# Fitting an antibody Fv to a plasmid stabilization protein

The site on this Verrucomicrobiae plasmid stabilization protein posed a mixed chemical problem. Strand backbone lay beside helices, with aromatic, aliphatic and acidic side chains close together. A binder had to cover nonpolar surface without leaving polar groups stripped of partners.

Target sequence: MTYEFHPAAEQEYADAAHWYEDQVEGLGGRFAAAIGQAVMSILKEPGRFQHLGDGLRVFRLNRWPYKLYYGYDQGGSHIRIVCVMHQKRQPEYWMERLRR

Starting Fv: VH: QVQLQESGGDLVKPGGSLRLSCAASGFTFSDYWMNWVRQAPGKGLEWLSSISNSGNITNYADSVKGRFTISRDNAKNSLYLQMNSLRAEDTAVYYCARTYLEDDPFSPLGYWGQGTLVTVSS VL: QSALTQPPSASGSPGQSVTISCTGTSSDVGKQGWVSWYQQHPGKAPKLMIYEVSKRPSGVPDRFSGSKSGNTASLTVSGLQAEDEADYFCSSILPSLRTVFGGGTKLTVL

Computed backbone of the complex, before any changes:
């Protein structure tokens, strides 16, 4: 099984962490820790979290207004984080990433 | 005592292939993520690849993705790196490294082998 | 690509303290506790000196200490000794599970 983070999703993670750090010293680091825990949960049980169809799944961060969207095909050959999205946004802007 | 012993480093021509091995002892091999890291002569450290304790999950640096393949055999306490399409810039000492913490993909690299030299030259 | 920036060199006299910095973005100094430091003597493999920002593995002297403020992690070597002359690398692990190393700092004991 291969694990990947889409480059645009990695940038979204970085931008969010920077934004939180600019608000309160140390807050960006706490956000990064929450993302790391989410990744550990997904790697441990990739089929456990809400399925949205066509292998797309969502992990909702506890106590943060962010979601991780990821692709996971049945049989466990590949896990790909496709978006680190603020919960107030709509998914249309990253749907093209699913084609990659 | 944790021991890691790399082997298989050699002189090879560009475009060639080489398979590195790392023999592990002194710990439960299947409880730890394993890594390959290289260091070109006089240069810094470059992480190349990691593999989960069961072998189910692998990751690669962009510089080697598609050319190098990490694998493990937990029954033999062995880690491998298959290197294909070798280039002059792949010349380096190659280290195998075990995570410090068991079953933790975010753990630092607590134990390192002595390294094995790969030279890619025409 | 994330980058961890270290000064290329640092120096101190025996018995003094030297601090080596490692600066990245908040994503690079990532999940709290993932910043680590490695010591490498010439011709030897790296040795883990500090993990999770400030923790020491068993057998590492307490004169090696780590801290973090904002996007900068620091390694402090107090009571500097001749054998502390080595290269020092900081490192972190990204959510992509890729490990990033700093460029290294050559510590000279004067």

All structures and binding effects here were computed, and none was measured. Each step mutated the template, meaning the best design up to that point. Binder residues are labelled VH or VL, and numbering is sequential along each chain.

## 1. VH p.Thr58Gln and VL p.Lys31Tyr

Predicted binding with VH p.Thr58Gln and VL p.Lys31Tyr improved greatly. In CDR-L1, VL Lys31 had only grazed target Gly29, whereas tyrosine lay against target Ala17 and His18 and hydrogen-bonded to the histidine. A broad ring plausibly covered this helical surface better than a flexible, charged chain.

In CDR-H2, VH Gln58 kept threonine's backbone hydrogen bonding to target Met1 and extended it to Tyr3, while VH Ile57 gained contact with Met1. Neither mutation was isolated, and both entered the template.

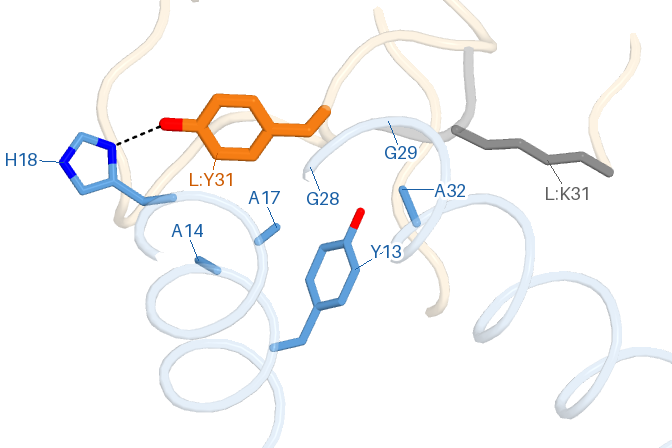
VL p.Lys31Tyr near target Ala17, His18 and Gly29, with the old binder laid onto the new pose, the old side chain gray, the new one orange and target residues blue. Only one of the repeated predictions is pictured each time, with dashes for its possible hydrogen bonds; the discussion ignores those that don't recur across predictions.

## 2. VH p.Gln58Thr, VL p.Tyr31Phe and VL p.Pro95Val

Consider VH p.Gln58Thr with VL p.Tyr31Phe and p.Pro95Val, which together worsened modelled binding. Lacking the hydroxyl, VL Phe31 lost the hydrogen bond to target His18, though it also reached Glu21 and Gly28. In CDR-L3, VL Val95 kept proline's contacts with target Tyr3, Phe5, Tyr13 and Ile35, but neighbouring VL Ser96 let go of Phe5 and Glu10. Proline may have held that loop in shape. VH Thr58 retained the backbone bond to target Tyr3, which therefore did not require glutamine. The template stood.

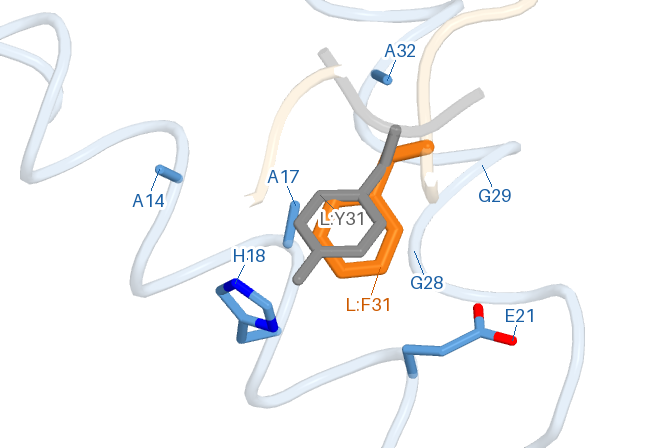
VL p.Tyr31Phe near target Ala17, His18, Glu21 and Gly28.

## 3. VL p.Gly33Pro

The VL p.Gly33Pro variant was predicted to be a stronger binder than the template. Glycine had made no lasting contact from this CDR-L1 position. Proline rested against target Ala33, and VL Gln32 settled against target Tyr13. The ring probably supplied a small nonpolar surface while stiffening the loop. It was carried forward.

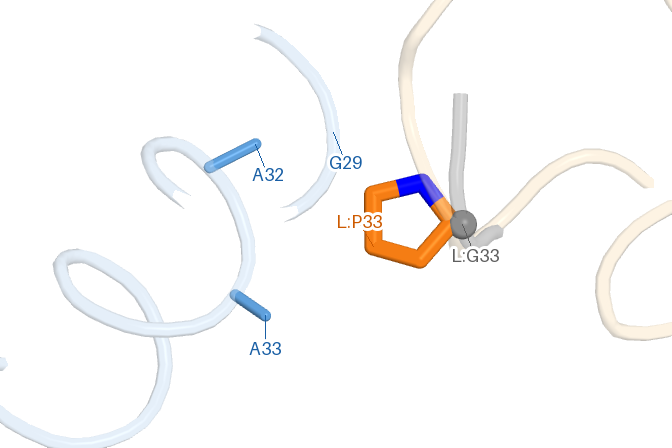
VL p.Gly33Pro beside target Gly29, Ala32 and Ala33.

## 4. VH p.Phe106Trp and VL p.Trp34Leu

Swapped into the template, VH p.Phe106Trp and VL p.Trp34Leu severely impaired computed binding. VH Phe106 in CDR-H3 had covered target Gly36 and Met40, and VL Trp34 in CDR-L1 had covered Ala32, Ala33 and Gly36. Such small helix residues let rings approach closely, so resizing both side chains may have spoiled the fit. The variant could not be placed reliably, leaving its contacts unknown, and was dropped.

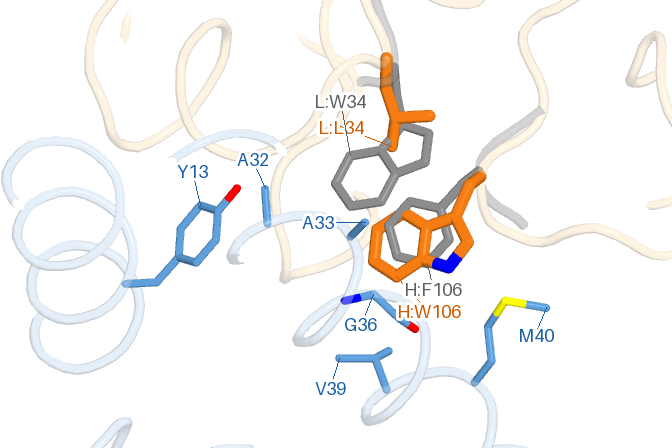
VH p.Phe106Trp and VL p.Trp34Leu, laid onto the earlier pose, near target Ala32, Ala33, Gly36 and Met40.

## 5. VL p.Leu94Ala, p.Ser96Met and p.Arg98Glu

The variant assessed here carried VL p.Leu94Ala, p.Ser96Met and p.Arg98Glu, and its predicted binding was far weaker than the template's. All three CDR-L3 positions had faced target Glu10. Alanine gave up a glancing contact, methionine touched Glu10 without serine's hydrogen bond, and glutamate replaced the salt-bridging arginine with a like charge.

The pose shifted, and the losses included the VH Gln58 backbone bond to target Tyr3 and the VH Lys65 salt bridge to target Glu4. Depriving Glu10 of polar partners was a likely cause, though no mutation was isolated. None was kept.

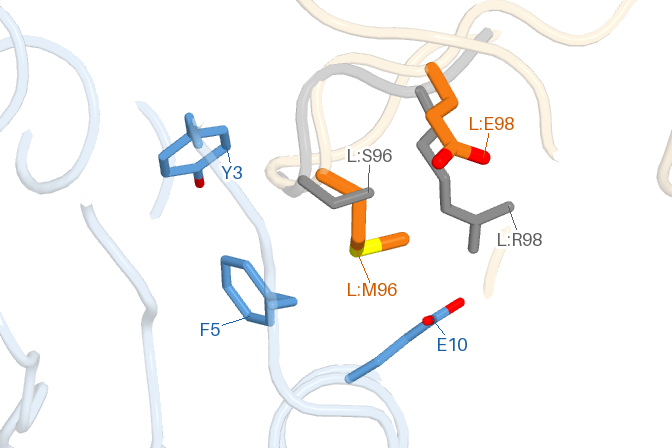
VL p.Ser96Met and p.Arg98Glu near target Tyr3, Phe5 and Glu10.

## 6. VL p.Gln32Asn

Basically, VL p.Gln32Asn pushed predicted binding neither up nor down. Glutamine had leaned on target Tyr13 and hydrogen-bonded to it, while the shorter amide held no persistent contact. That interaction apparently contributed little, and the template was unchanged.

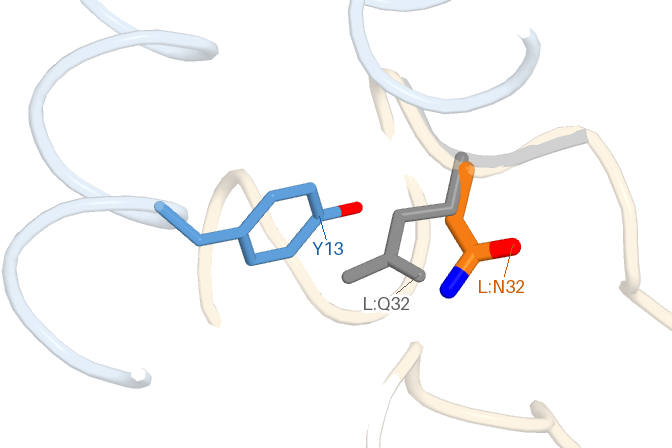
VL p.Gln32Asn beside target Tyr13.

## 7. VH p.Asn56Arg, VL p.Ser27Gly and VL p.Pro33Tyr

Modelled binding with VH p.Asn56Arg, VL p.Ser27Gly and VL p.Pro33Tyr held about level. VH Arg56 kept the backbone bond to target Met1 and also lay against that residue. VL Gly27 lost a faint touch on target Ala14, and VL Tyr33 still met target Ala33, but VL Gln32 left target Tyr13. Small gains and losses may have cancelled, and the template stayed.

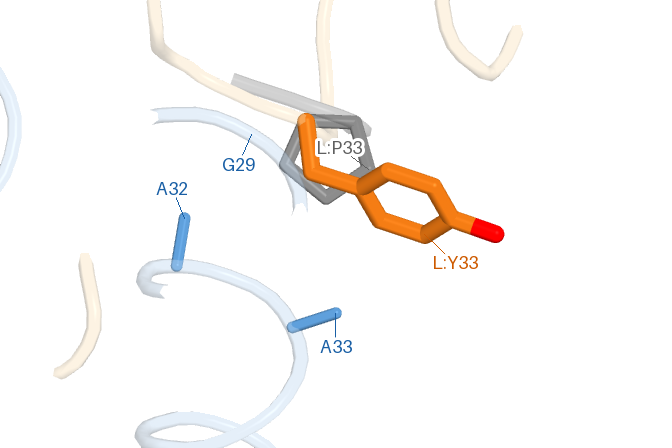
VL p.Pro33Tyr beside target Gly29, Ala32 and Ala33.

## 8. VH p.Ser54Asp, VH p.Asp104Gln and VL p.Asp28Asn

Consider VH p.Ser54Asp and p.Asp104Gln with VL p.Asp28Asn, which improved computed binding. In CDR-H3, VH Gln104 reached target Met40, where aspartate had found no stable partner. A longer, neutral side chain plausibly suited methionine better. VH position 54 stayed off the target, and VL position 28 still only brushed target His18. The credit could not be divided, and all three entered the template.

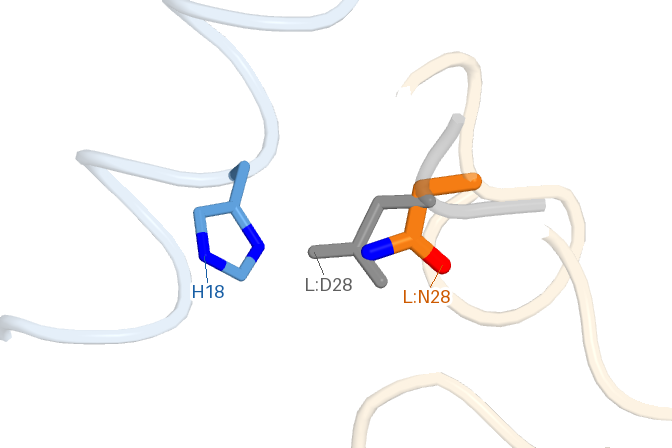
VL p.Asp28Asn beside target His18.

## 9. VL p.Leu94Tyr

The VL p.Leu94Tyr variant was essentially no different from the template in predicted binding. Both side chains merely skimmed target Glu10, suggesting room for a ring but little for it to grip. Leucine was retained.

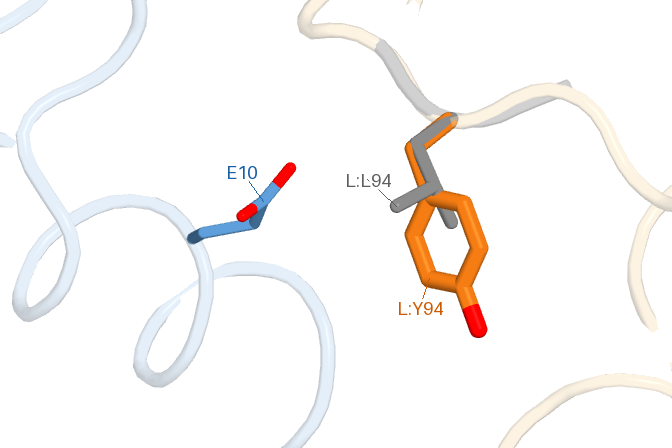
VL p.Leu94Tyr beside target Glu10.

## 10. VH p.Tyr100Asp

Introduced into the template, VH p.Tyr100Asp impaired modelled binding. Neither residue consistently touched the target, so the contacts did not explain the loss. Tyrosine may have supported the shape of CDR-H3, or the added charge may have been unfavorable. The mutation was discarded.

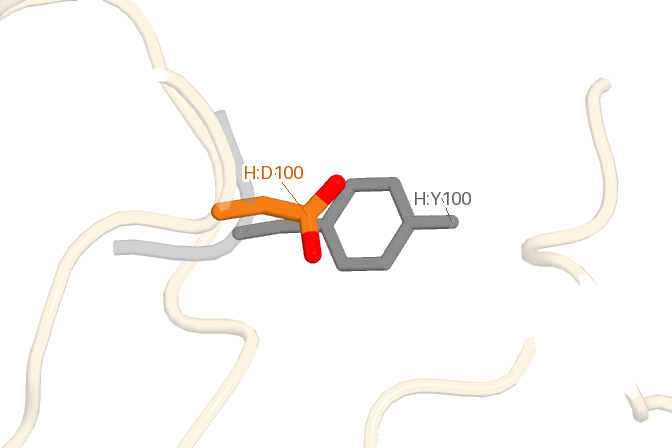
VH p.Tyr100Asp, with no target residue close enough to be drawn.

## 11. VL p.Leu97Asp

It was the VL p.Leu97Asp variant that was assessed here, and its computed binding was far weaker than the template's. Leucine had sat against target Tyr3, which aspartate hardly reached. A short carboxylate was probably a poor, costly-to-bury partner for that ring.

The pose moved, bringing VH Trp33 and Ile57 onto target Met40 but breaking the VH Gln58 bond to target Tyr3 and the VH Lys65 bridge to target Glu4. Leucine stayed.

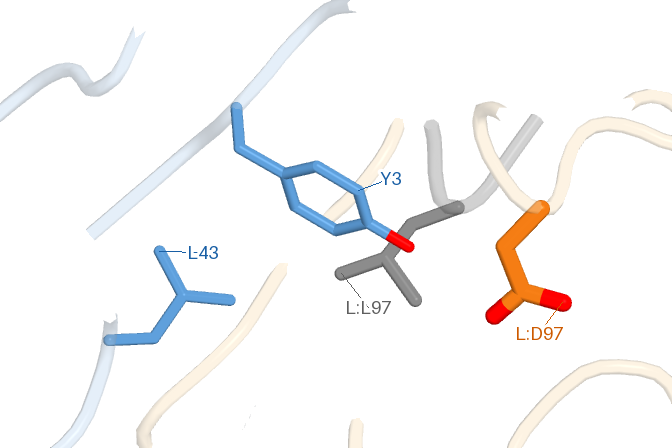
VL p.Leu97Asp near target Tyr3 and Leu43.

## 12. VL p.Trp34Leu

Basically, VL p.Trp34Leu pushed predicted binding downward. The flat indole had spanned target Ala32, Ala33 and Gly36, and leucine seemed too small to maintain those contacts. The loss was milder than in step 4, hinting that VH p.Phe106Trp had added harm there, although the templates differed. Tryptophan was retained.

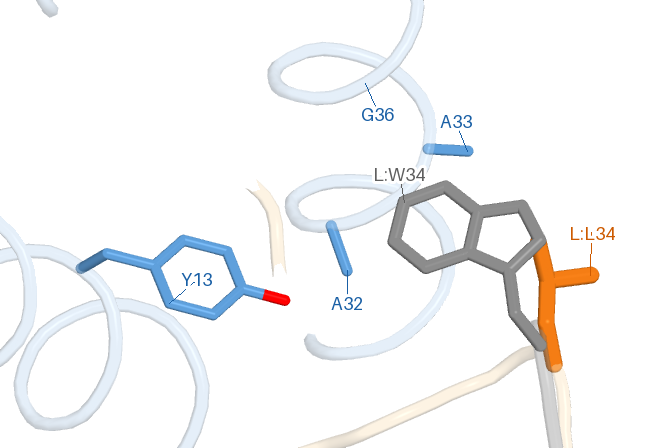
VL p.Trp34Leu near target Tyr13, Ala32, Ala33 and Gly36.

## 13. VH p.Pro105Ala and VL p.Gln32Asn

Computed binding with VH p.Pro105Ala and VL p.Gln32Asn held roughly steady. Alanine met target Met40 as proline had, so the ring appeared dispensable. VL Asn32 again lacked the hydrogen bond to target Tyr13, at little apparent cost, and VL Ser27 gained contact with target Ala14. Neither mutation was adopted.

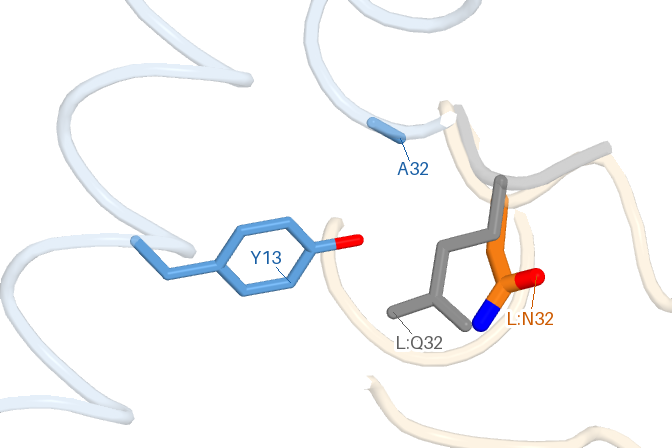
VL p.Gln32Asn near target Tyr13 and Ala32.

## 14. VH p.Tyr100Asp, VH p.Pro105Ala and VL p.Asn28Asp

Consider VH p.Tyr100Asp and p.Pro105Ala with VL p.Asn28Asp, which worsened predicted binding. VH Asp100 stayed clear of the target, VH Ala105 still met target Met40, and VL Asp28 lost a marginal contact with target His18.

Elsewhere, VH Asp103 gained a salt bridge to target Lys44, but VH Gln58, VL Pro95 and VL Ser96 lost interactions with target Tyr3, Ile35 and Phe5, respectively. Step 10 made VH Asp100 the likeliest cause. The template stood.

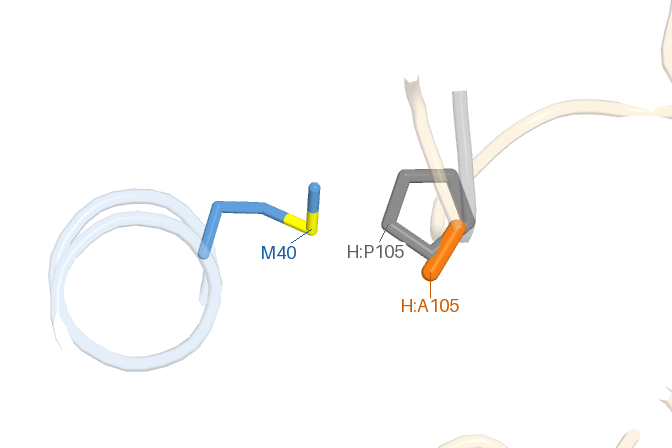
VH p.Pro105Ala beside target Met40.

## 15. VH p.Asn59Arg and VL p.Ser26Thr

The variant with VH p.Asn59Arg and VL p.Ser26Thr was modelled as a weaker binder than the template. Asparagine had only grazed target Tyr3, whereas arginine lay along it and hydrogen-bonded to its backbone. However, VH Gln58 lost its backbone pairing with target Met1 and Tyr3, and VH Ile57 left Met1. Arginine may have displaced CDR-H2, though VL Thr26 also shed faint contacts with target Gln11, Ala14 and Asp15. Both mutations were dropped.

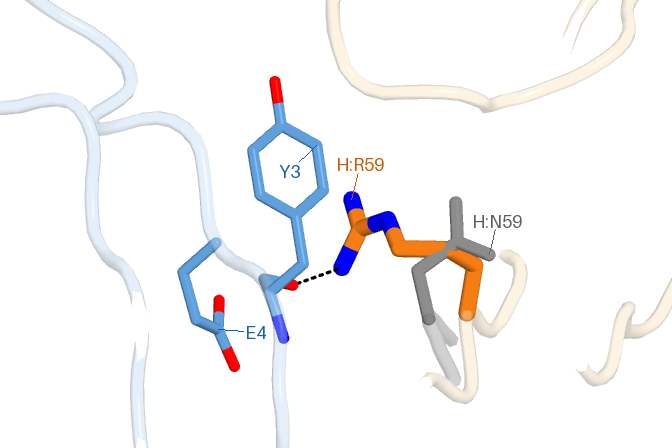
VH p.Asn59Arg near target Tyr3 and Glu4.

## 16. VH p.Tyr100Asp and VL p.Leu94Tyr

Swapped into the template, VH p.Tyr100Asp and VL p.Leu94Tyr impaired expected binding. The contacts offered no explanation, since VH position 100 remained off the target and VL position 94 still skimmed target Glu10. The single mutations in steps 9 and 10 pointed to the aspartate. Neither was kept.

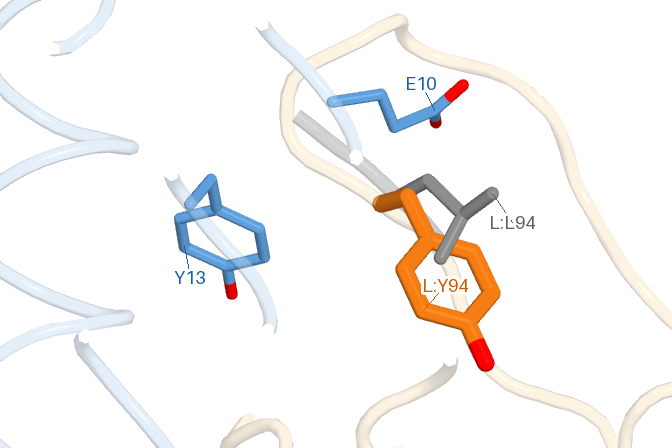
VL p.Leu94Tyr near target Glu10 and Tyr13.

## The resulting design

The best design was the template from step 8, predicted to bind far better than the start and modelled with a confident interface. It carried VH p.Ser54Asp, p.Thr58Gln and p.Asp104Gln, with VL p.Asp28Asn, p.Lys31Tyr and p.Gly33Pro.

Final Fv: VH: QVQLQESGGDLVKPGGSLRLSCAASGFTFSDYWMNWVRQAPGKGLEWLSSISNDGNIQNYADSVKGRFTISRDNAKNSLYLQMNSLRAEDTAVYYCARTYLEDQPFSPLGYWGQGTLVTVSS VL: QSALTQPPSASGSPGQSVTISCTGTSSNVGYQPWVSWYQQHPGKAPKLMIYEVSKRPSGVPDRFSGSKSGNTASLTVSGLQAEDEADYFCSSILPSLRTVFGGGTKLTVL

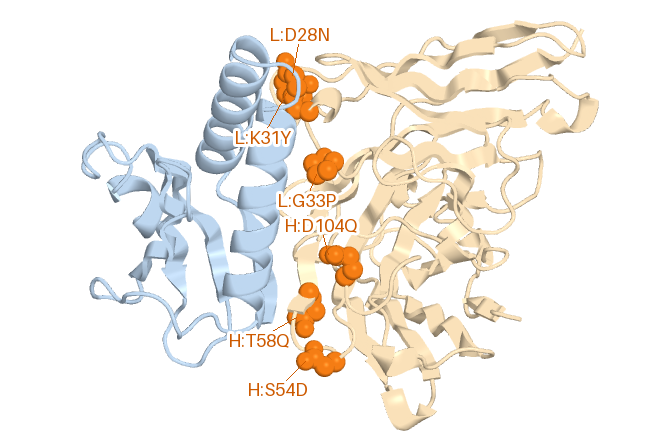
The whole final complex, with the target pale blue, the binder pale orange and side chains that differ from the start as orange spheres.

## What this target wants from a binder

Along the target's N-terminal strand, the predictions favored backbone pairing through VH positions 56 and 58, nonpolar VL Leu97 against target Tyr3, and positive VH Lys65 opposite target Glu4. Nearby, they favored VL Pro95 among target Phe5, Tyr13 and Ile35, with a hydroxyl and a positive charge, VL Ser96 and Arg98, facing target Glu10.

On the helices, they favored rings over alanine- and glycine-rich surface: VL Tyr31, Pro33 and Trp34, and VH Phe106. Uncharged side chains at VH positions 104 to 106 covered target Met40. Several of these preferences rested on combined mutations, while those for VL Pro33, Trp34 and Leu97 were isolated.

VL positions 32 and 94 and VH position 105 showed some tolerance. The predictions argued against acid at VL position 97, shrinking VL Trp34, removing the partners of target Glu10, or trading backbone pairing for a side-chain contact. They also disfavored aspartate in place of VH Tyr100, even though that position made no lasting contact with the target.